Designing a minibinder for a Paracoccaceae rhodanese domain-containing protein

Target sequence: MALPEPGFVLLHVMGTPETYAHRHVPGAIFLPHRQLSAERLAGWPADTLFVVYCSGPHCNAAEQAALALARLGRPVKIMLGGILGWEFEGFAFATGPAA

Starting binder sequence: SRYRVLAISDRRVGGVYEFLLLVYDRKTGRLKRFSARAKSRSPEEIAANIEGLDDDDAEELLPAIEESMEEDPEIYRAA

A model of the two together, with the target as the first chain:
């Protein structure tokens, strides 16, 4: 039985496979901002909304990812607060390796 | 449209909201930052109060703010 799709693709855009595996926002796909390219994004429809986050307010990776996605013509928003904001709100994290 | 709003944050200071907007400008290919002080979260009032932007450019930004607020994704909540 499939769960409803969230209507966006959430990207964890910083760090390493190991830091992602330690904790990430549930449902987030590991895709460091420097690896963003038209080729890497080709598997998602052109109208896919991407939502990107990084570690918190001291981290520029989310802005760099959003800029790269916007320059490629992809819909994008930033989830403000990142990992630290998620933790502050008391929300649960997922663990486990990148798929 | 010229602008894509990538993020909007706000905080309440007294009876006013202070907004910070991060915006992609398709004309230049660059990020821009705007701020506004408004009495409500209405896109019209936010756009009308953006600091340092003339009224004509504020009219171009208004639909981008509206679109961003309609697209606001529900991030999973641990309830």

The site on this rhodanese domain-containing protein centres on a strand carrying Val76, Lys77 and Ile78. Flanking it are a helical face (Glu63, Ala66, Leu67, Ala70, Arg71) and a hydrophobic patch (Phe8, Val51, Met79, Trp86). The 79-residue binder lays its first strand along the target strand, its second and third strands against the helical face, and its second helix over the patch.

All structures here are computer models, and every effect on binding is predicted from them, not measured. Each trial changes the template, meaning the best binder so far.

Trial 1. What does A79Q do at the binder's last residue? Result: It ranks far worse. Binder Ala79 has no stable contact with the target, and with the longer, polar glutamine the complex cannot be modelled reliably. The contacts do not explain why.

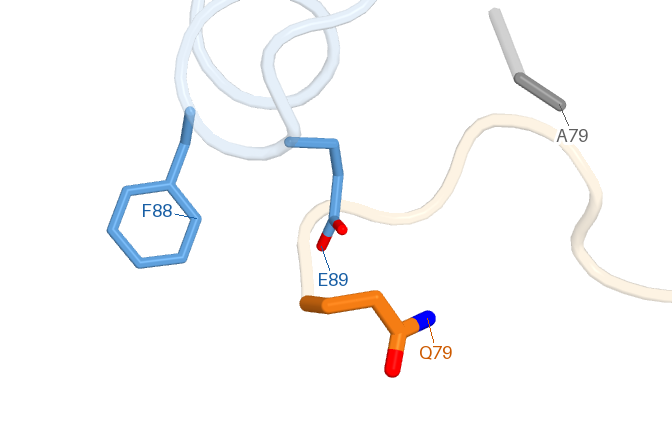
A79Q overlaid on the template's pose near target Phe88 and Glu89, with the old side chain gray, the new one orange and target residues blue. Each close-up shows one of several predicted models, with close polar atoms joined by dashes; the discussion ignores those that don't recur across predictions.

Trial 2. How do R4I and L6I in the first strand fare alongside Y76L in the second helix? Result: They are predicted to impair binding severely. Binder Arg4 hydrogen-bonds to the backbone of target Val76. Binder Leu6 rests on target Ala66 and Val76 and pairs backbones with Ile78, while binder Tyr76 only grazes target Trp86 and Phe91. The variant has no dependable placement. Disturbed strand pairing is plausible, but no single change can be blamed.

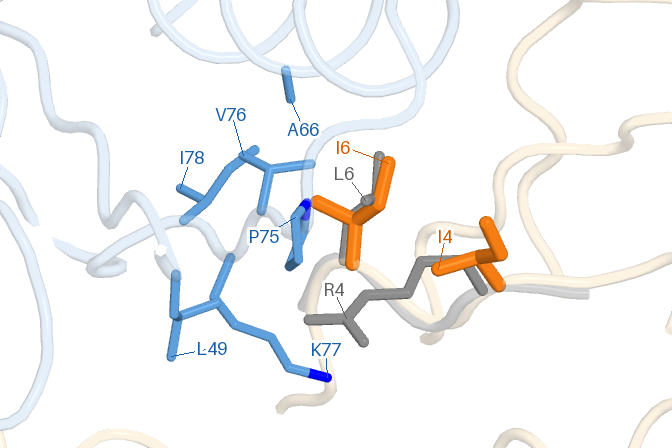
L6I and R4I beside target Leu49, Ala66 and Pro75 through Ile78.

Trial 3. What if E74I makes a position in the second helix hydrophobic? Result: A much weaker binder is expected. Binder Glu74 merely brushes target Phe8, yet isoleucine leaves the binding mode uncertain. So faint a contact does not account for the drop.

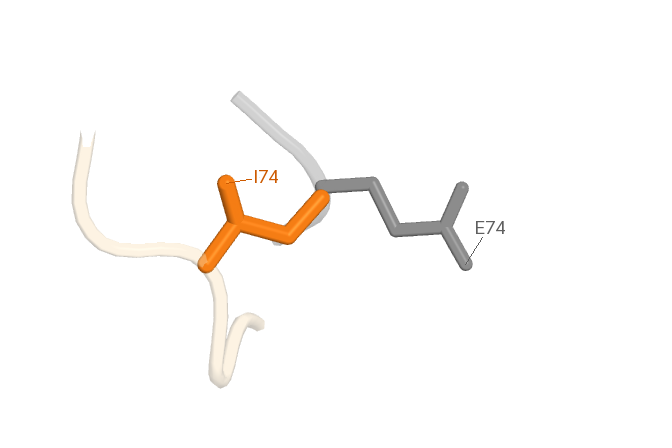
E74I overlaid on the template's pose, with no target residue near enough to draw.

Trial 4. What follows from combining V5Q, E71R and A78V? Result: The variant ranks far worse, with no credible docking. In the binder, strand residue Val5 skims target Val76, helix residue Glu71 skims target Leu49 and Lys77, and Ala78 has no lasting partner. Arginine might repel target Lys77, though this trial does not isolate it.

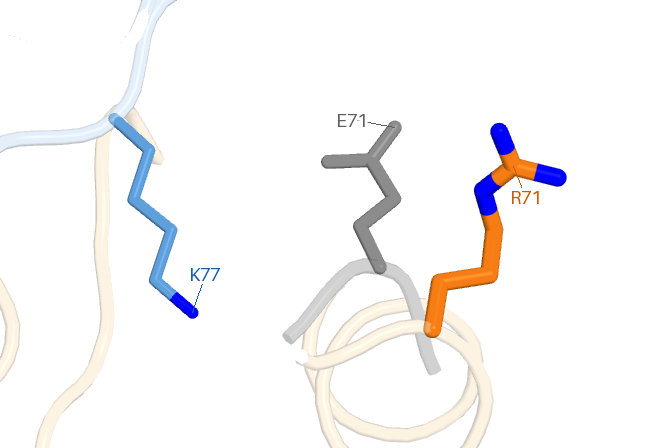
E71R beside target Lys77.

Trial 5. How does the binder respond to R4F, L6T and A78K? Result: Predicted binding is greatly impaired, and no reliable complex emerges. Phenylalanine lacks arginine's hydrogen-bonding groups, and threonine offers target Ala66 and Val76 less hydrophobic surface than leucine. Either could matter, as could the lysine added to the second helix.

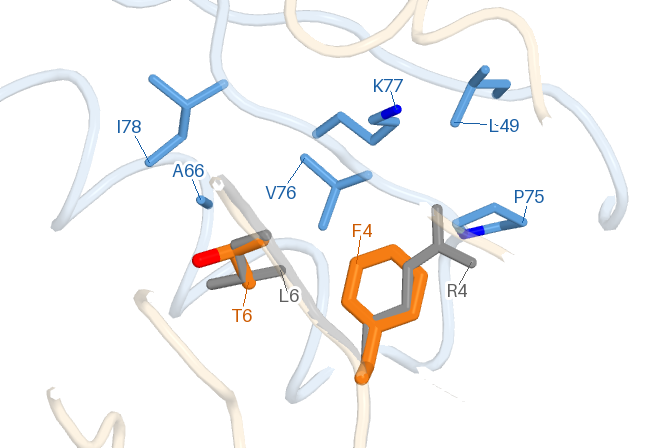
R4F and L6T overlaid on the template's pose, near target Leu49, Ala66 and Pro75 through Ile78.

Trial 6. What about S68V, E71D and I75L, all in the second helix? Result: Together they rank far worse. Binder Ser68 makes a backbone hydrogen bond to target Lys77, and binder Ile75 nestles against target Phe8, Met79 and Trp86. The variant cannot be placed with confidence. Valine and aspartate are poor helix formers, and leucine may fit the patch differently, but these possibilities cannot be separated.

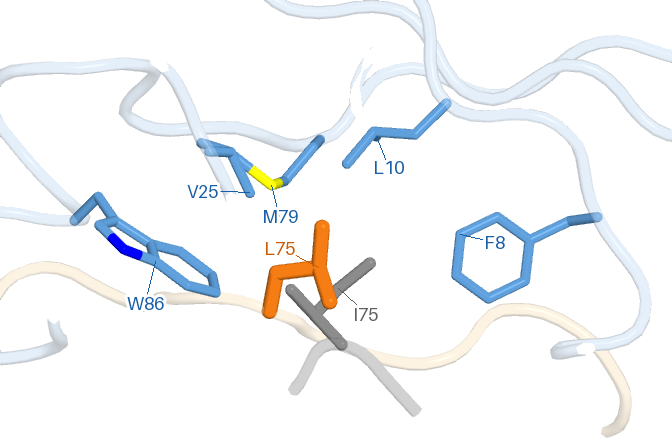
I75L overlaid on the template's pose among target Phe8, Leu10, Val25, Met79 and Trp86.

Trial 7. Where do L22R, Y24V and S68D lead? Result: This is expected to be a far weaker binder, and its position is unresolved. On the binder's second strand, Leu22 lies against target Glu63 and Tyr24 covers target Leu67, Ala70 and Arg71. Arginine could in principle pair with that glutamate, but valine probably cannot replace a broad ring. The aspartate's share is unknown.

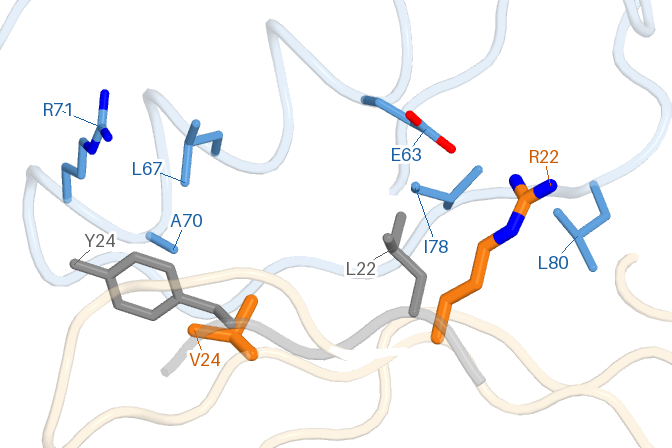
L22R and Y24V facing target Glu63, Leu67, Ala70, Arg71, Ile78 and Leu80.

Trial 8. What do three aromatic side chains, S9Y, D72W and R77W, bring? Result: They are predicted to impair binding sharply. Binder Ser9 lightly touches target Leu80, binder Asp72 just reaches target Lys77, and binder Arg77 has no consistent contact. No trustworthy arrangement is found, perhaps because of the added bulk or the loss of an acid near the lysine.

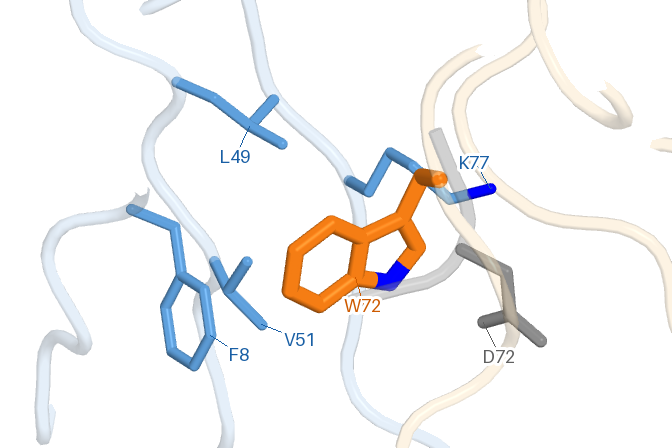
D72W near target Phe8, Leu49, Val51 and Lys77.

Trial 9. Does reversing a charge in the second helix with E66R matter? Result: It ranks better and becomes the template. Neither glutamate nor arginine keeps a contact with the target here, so any benefit is presumably indirect, through overall charge or the way the helix sits.

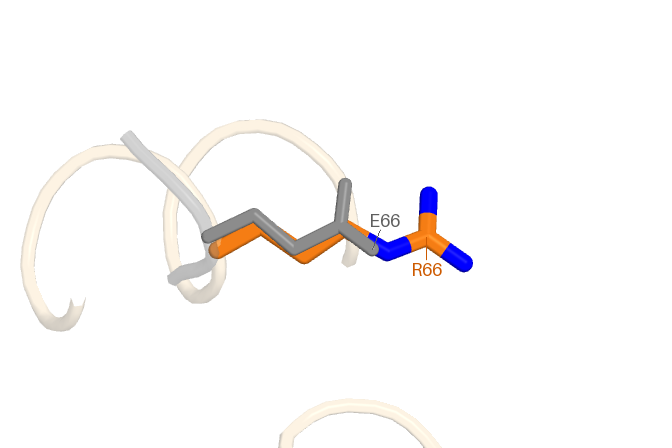
E66R, with no target residue near enough to draw.

Trial 10. What happens with E67R, P73R and A79Q? Result: Binding is predicted to improve greatly, and all three enter the template. Binder position 67 has no stable contact before or after, and Arg73 gives up proline's packing against target Phe8. Binder Ala79 already meets target Trp86 and Phe91 in the outgoing template, and Gln79 does likewise. Elsewhere, binder Arg4 gains contact with target Pro75. Removing proline may relax the helix, but no change earns the credit alone. A79Q ranks far worse in trial 1, so context appears to matter.

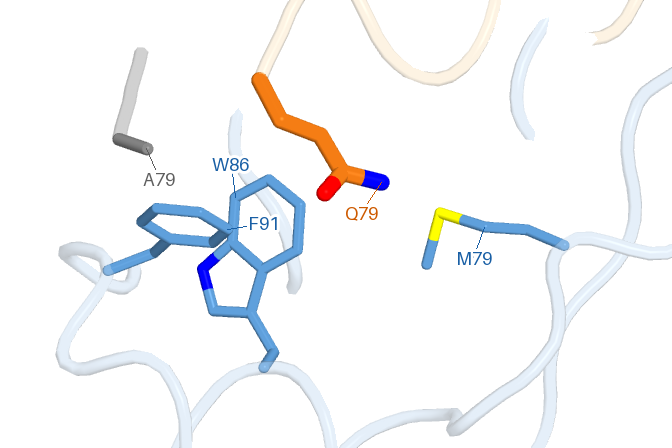
A79Q near target Met79, Trp86 and Phe91, with the old binder overlaid on the new pose.

Trial 11. What difference does one extra methylene make in D72E? Result: A weaker binder is expected. Binder Asp72 now forms a salt bridge with target Lys77, whereas glutamate hardly meets it. Binder Ile75 and Gln79 also lose contact with target Met79 and Phe91, respectively. The bridge seems to depend on length as well as charge.

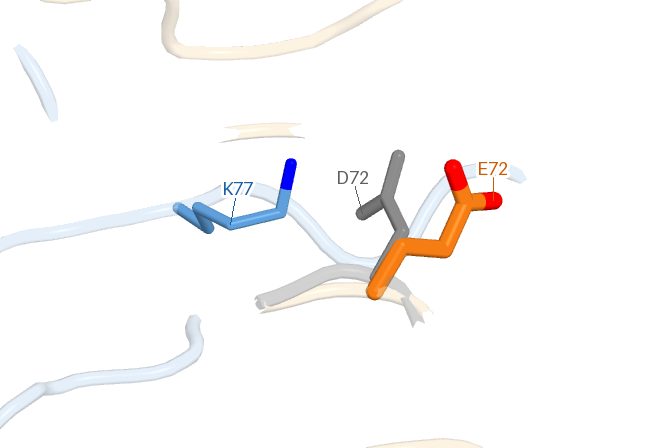
D72E beside target Lys77.

Trial 12. How does S68Y, which puts the hydroxyl on a large ring, compare? Result: It ranks far worse. Tyrosine keeps the packing and backbone hydrogen bond with target Lys77 but loses the additional hydrogen bond that serine makes. Binder Ile75 and Tyr76 both let go of target Met79, and the latter loses its bond to target Leu80. The ring may be displacing the helix.

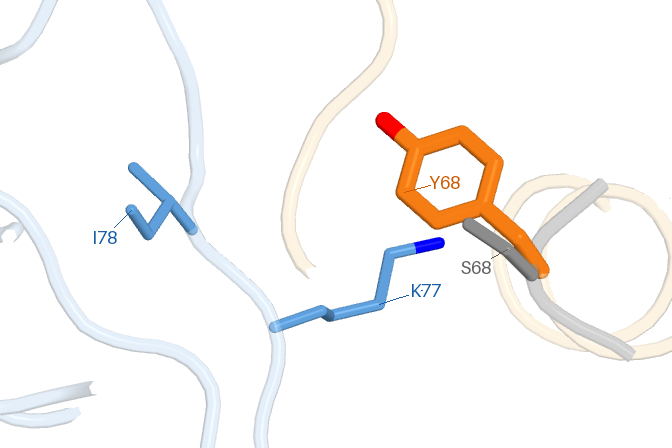
S68Y beside target Lys77 and Ile78.

Trial 13. What does R77L do on the second helix? Result: It is predicted to impair binding. Neither side chain engages the target steadily. Binder Leu6 gains target Ala66, while packing disappears between binder Ser68 and target Lys77, and between binder Ile75 and Tyr76 and target Met79. An indirect effect of the lost charge is possible, but the contacts leave the cause open.

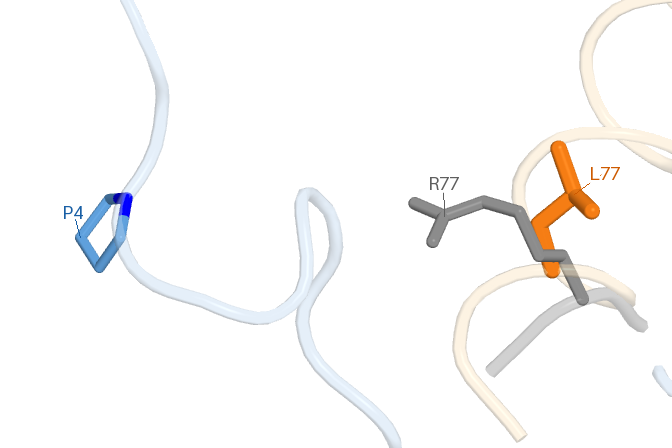
R77L near target Pro4.

Trial 14. What comes of trading a ring for a small amide in Y76N? Result: The ranking is about the same, and the template stays. Binder Tyr76 leans on target Met79 and hydrogen-bonds to the backbone of Leu80; asparagine does neither. Binder Ser68, Ile75 and Gln79 also shed some packing. Apparently a visible contact need not be an essential one.

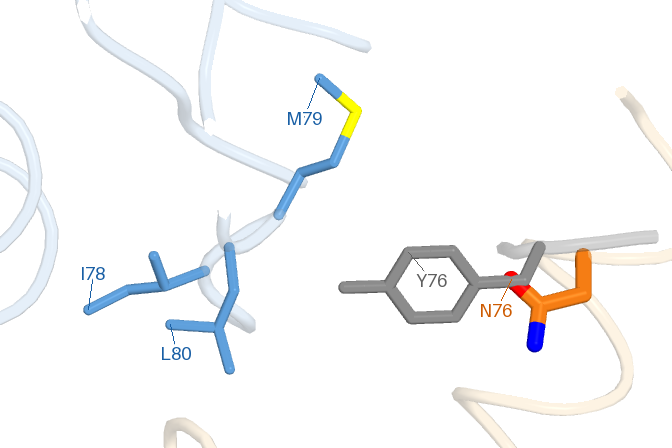
Y76N beside target Ile78, Met79 and Leu80.

Trial 15. How does the first strand take V5M? Result: The variant ranks worse. Both residues only graze target Val76 and Lys77. Binder Leu6 picks up target Ala66 while binder Ser68 and Ile75 lose some packing, but those losses also occur in the neutral trial 14. Valine's preference for strands may be the better explanation.

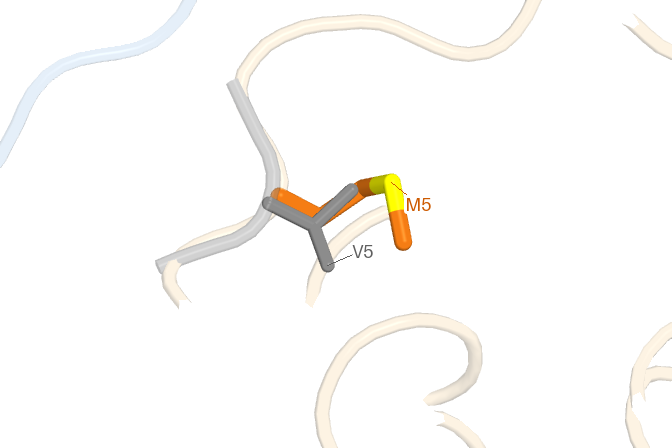
V5M, with no target residue near enough to draw.

Trial 16. And next door, what does L6E do? Result: It is expected to give a far weaker binder. Binder Leu6 sits against target Val76 and Ile78 and shares a backbone hydrogen bond with the latter. With glutamate, no convincing complex forms in the model, probably because burying a charge among hydrophobic side chains is costly.

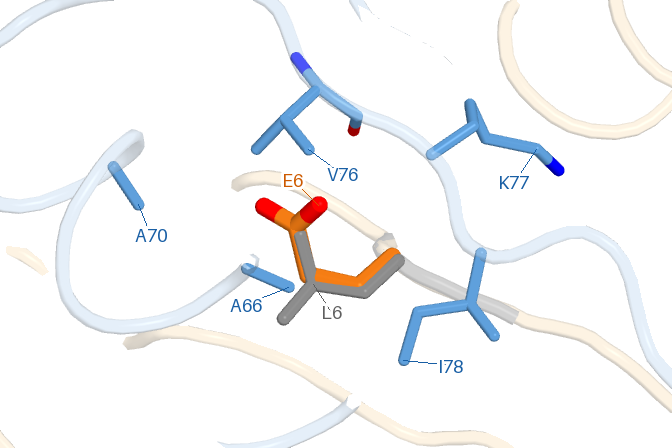
L6E overlaid on the template's pose near target Ala66, Ala70, Val76, Lys77 and Ile78.

Trial 17. Does moving a branch point with L31I affect the third strand's fit? Result: Predicted binding is essentially unchanged, so the template keeps leucine. Both isomers contact target Glu63 and Leu67, suggesting some latitude in shape. Binder Leu6 gains a little packing, while binder Leu22, Ser68 and Ile75 lose some.

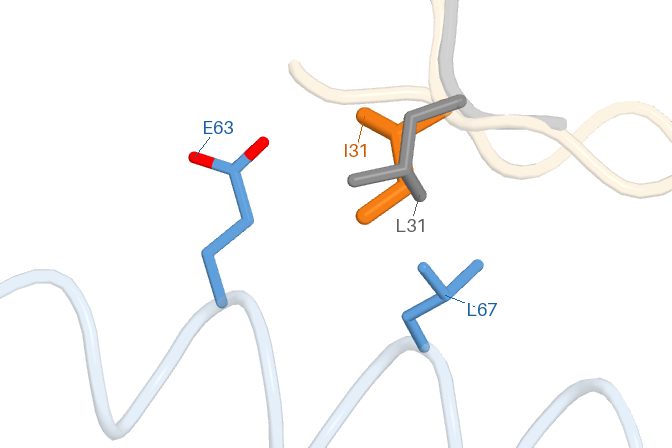
L31I against target Glu63 and Leu67.

Trial 18. What does A78V do by itself? Result: It ranks about level with the template and is not kept. Neither residue holds a contact with the target from this end of the helix. That hints that the other changes drive the drop in trial 4, although the template differs.

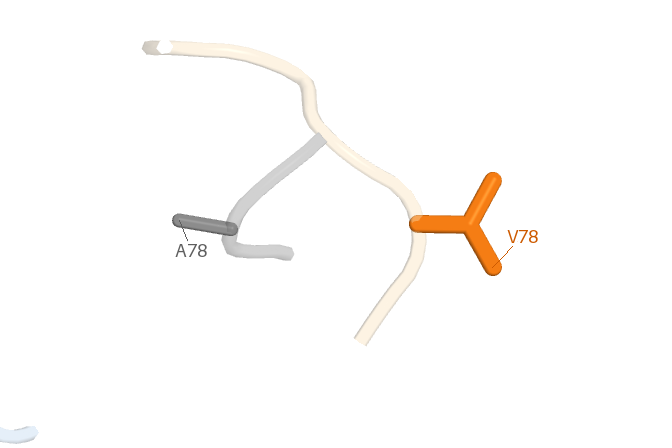
A78V, with the old binder overlaid on the new pose and no target residue near enough to draw.

The best design comes from trial 10. It carries E66R, E67R, P73R and A79Q, ranks far better than the start, and has a confidently predicted interface.

Final binder sequence: SRYRVLAISDRRVGGVYEFLLLVYDRKTGRLKRFSARAKSRSPEEIAANIEGLDDDDAEELLPAIRRSMEEDREIYRAQ

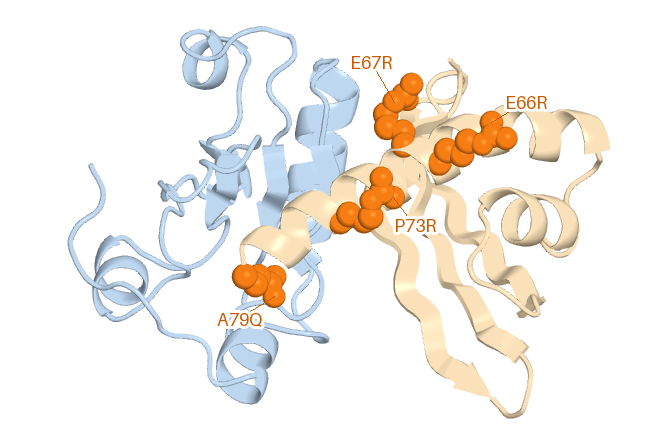
The final complex, with the target pale blue, the binder pale orange and side chains that differ from the start as orange spheres.

What, then, does this target want? Along the target strand, the predictions favor backbone pairing supported by a hydrophobic binder Leu6, with Val5 and Arg4 beside it. Around target Lys77, they favor a small hydrogen-bonding residue at binder position 68 and a short acid at 72.

In the final model, binder Leu22, Tyr24 and Leu31 cover the helical face, and binder Arg33 forms a salt bridge with target Glu63. Binder Ile75 sits in the hydrophobic patch, and binder Gln79 lies against target Trp86 and Phe91. Most of these roles are not tested singly. Binder positions 31, 76 and 78 tolerate the single changes tried.

The predictions also favor an arginine-rich second helix at positions without direct contacts, with individual evidence for binder Arg66 and Arg77. They argue against an acid at binder position 6, methionine at 5, a bulky ring at 68, a longer acid at 72, and hydrophobic replacements for the charges at 74 and 77.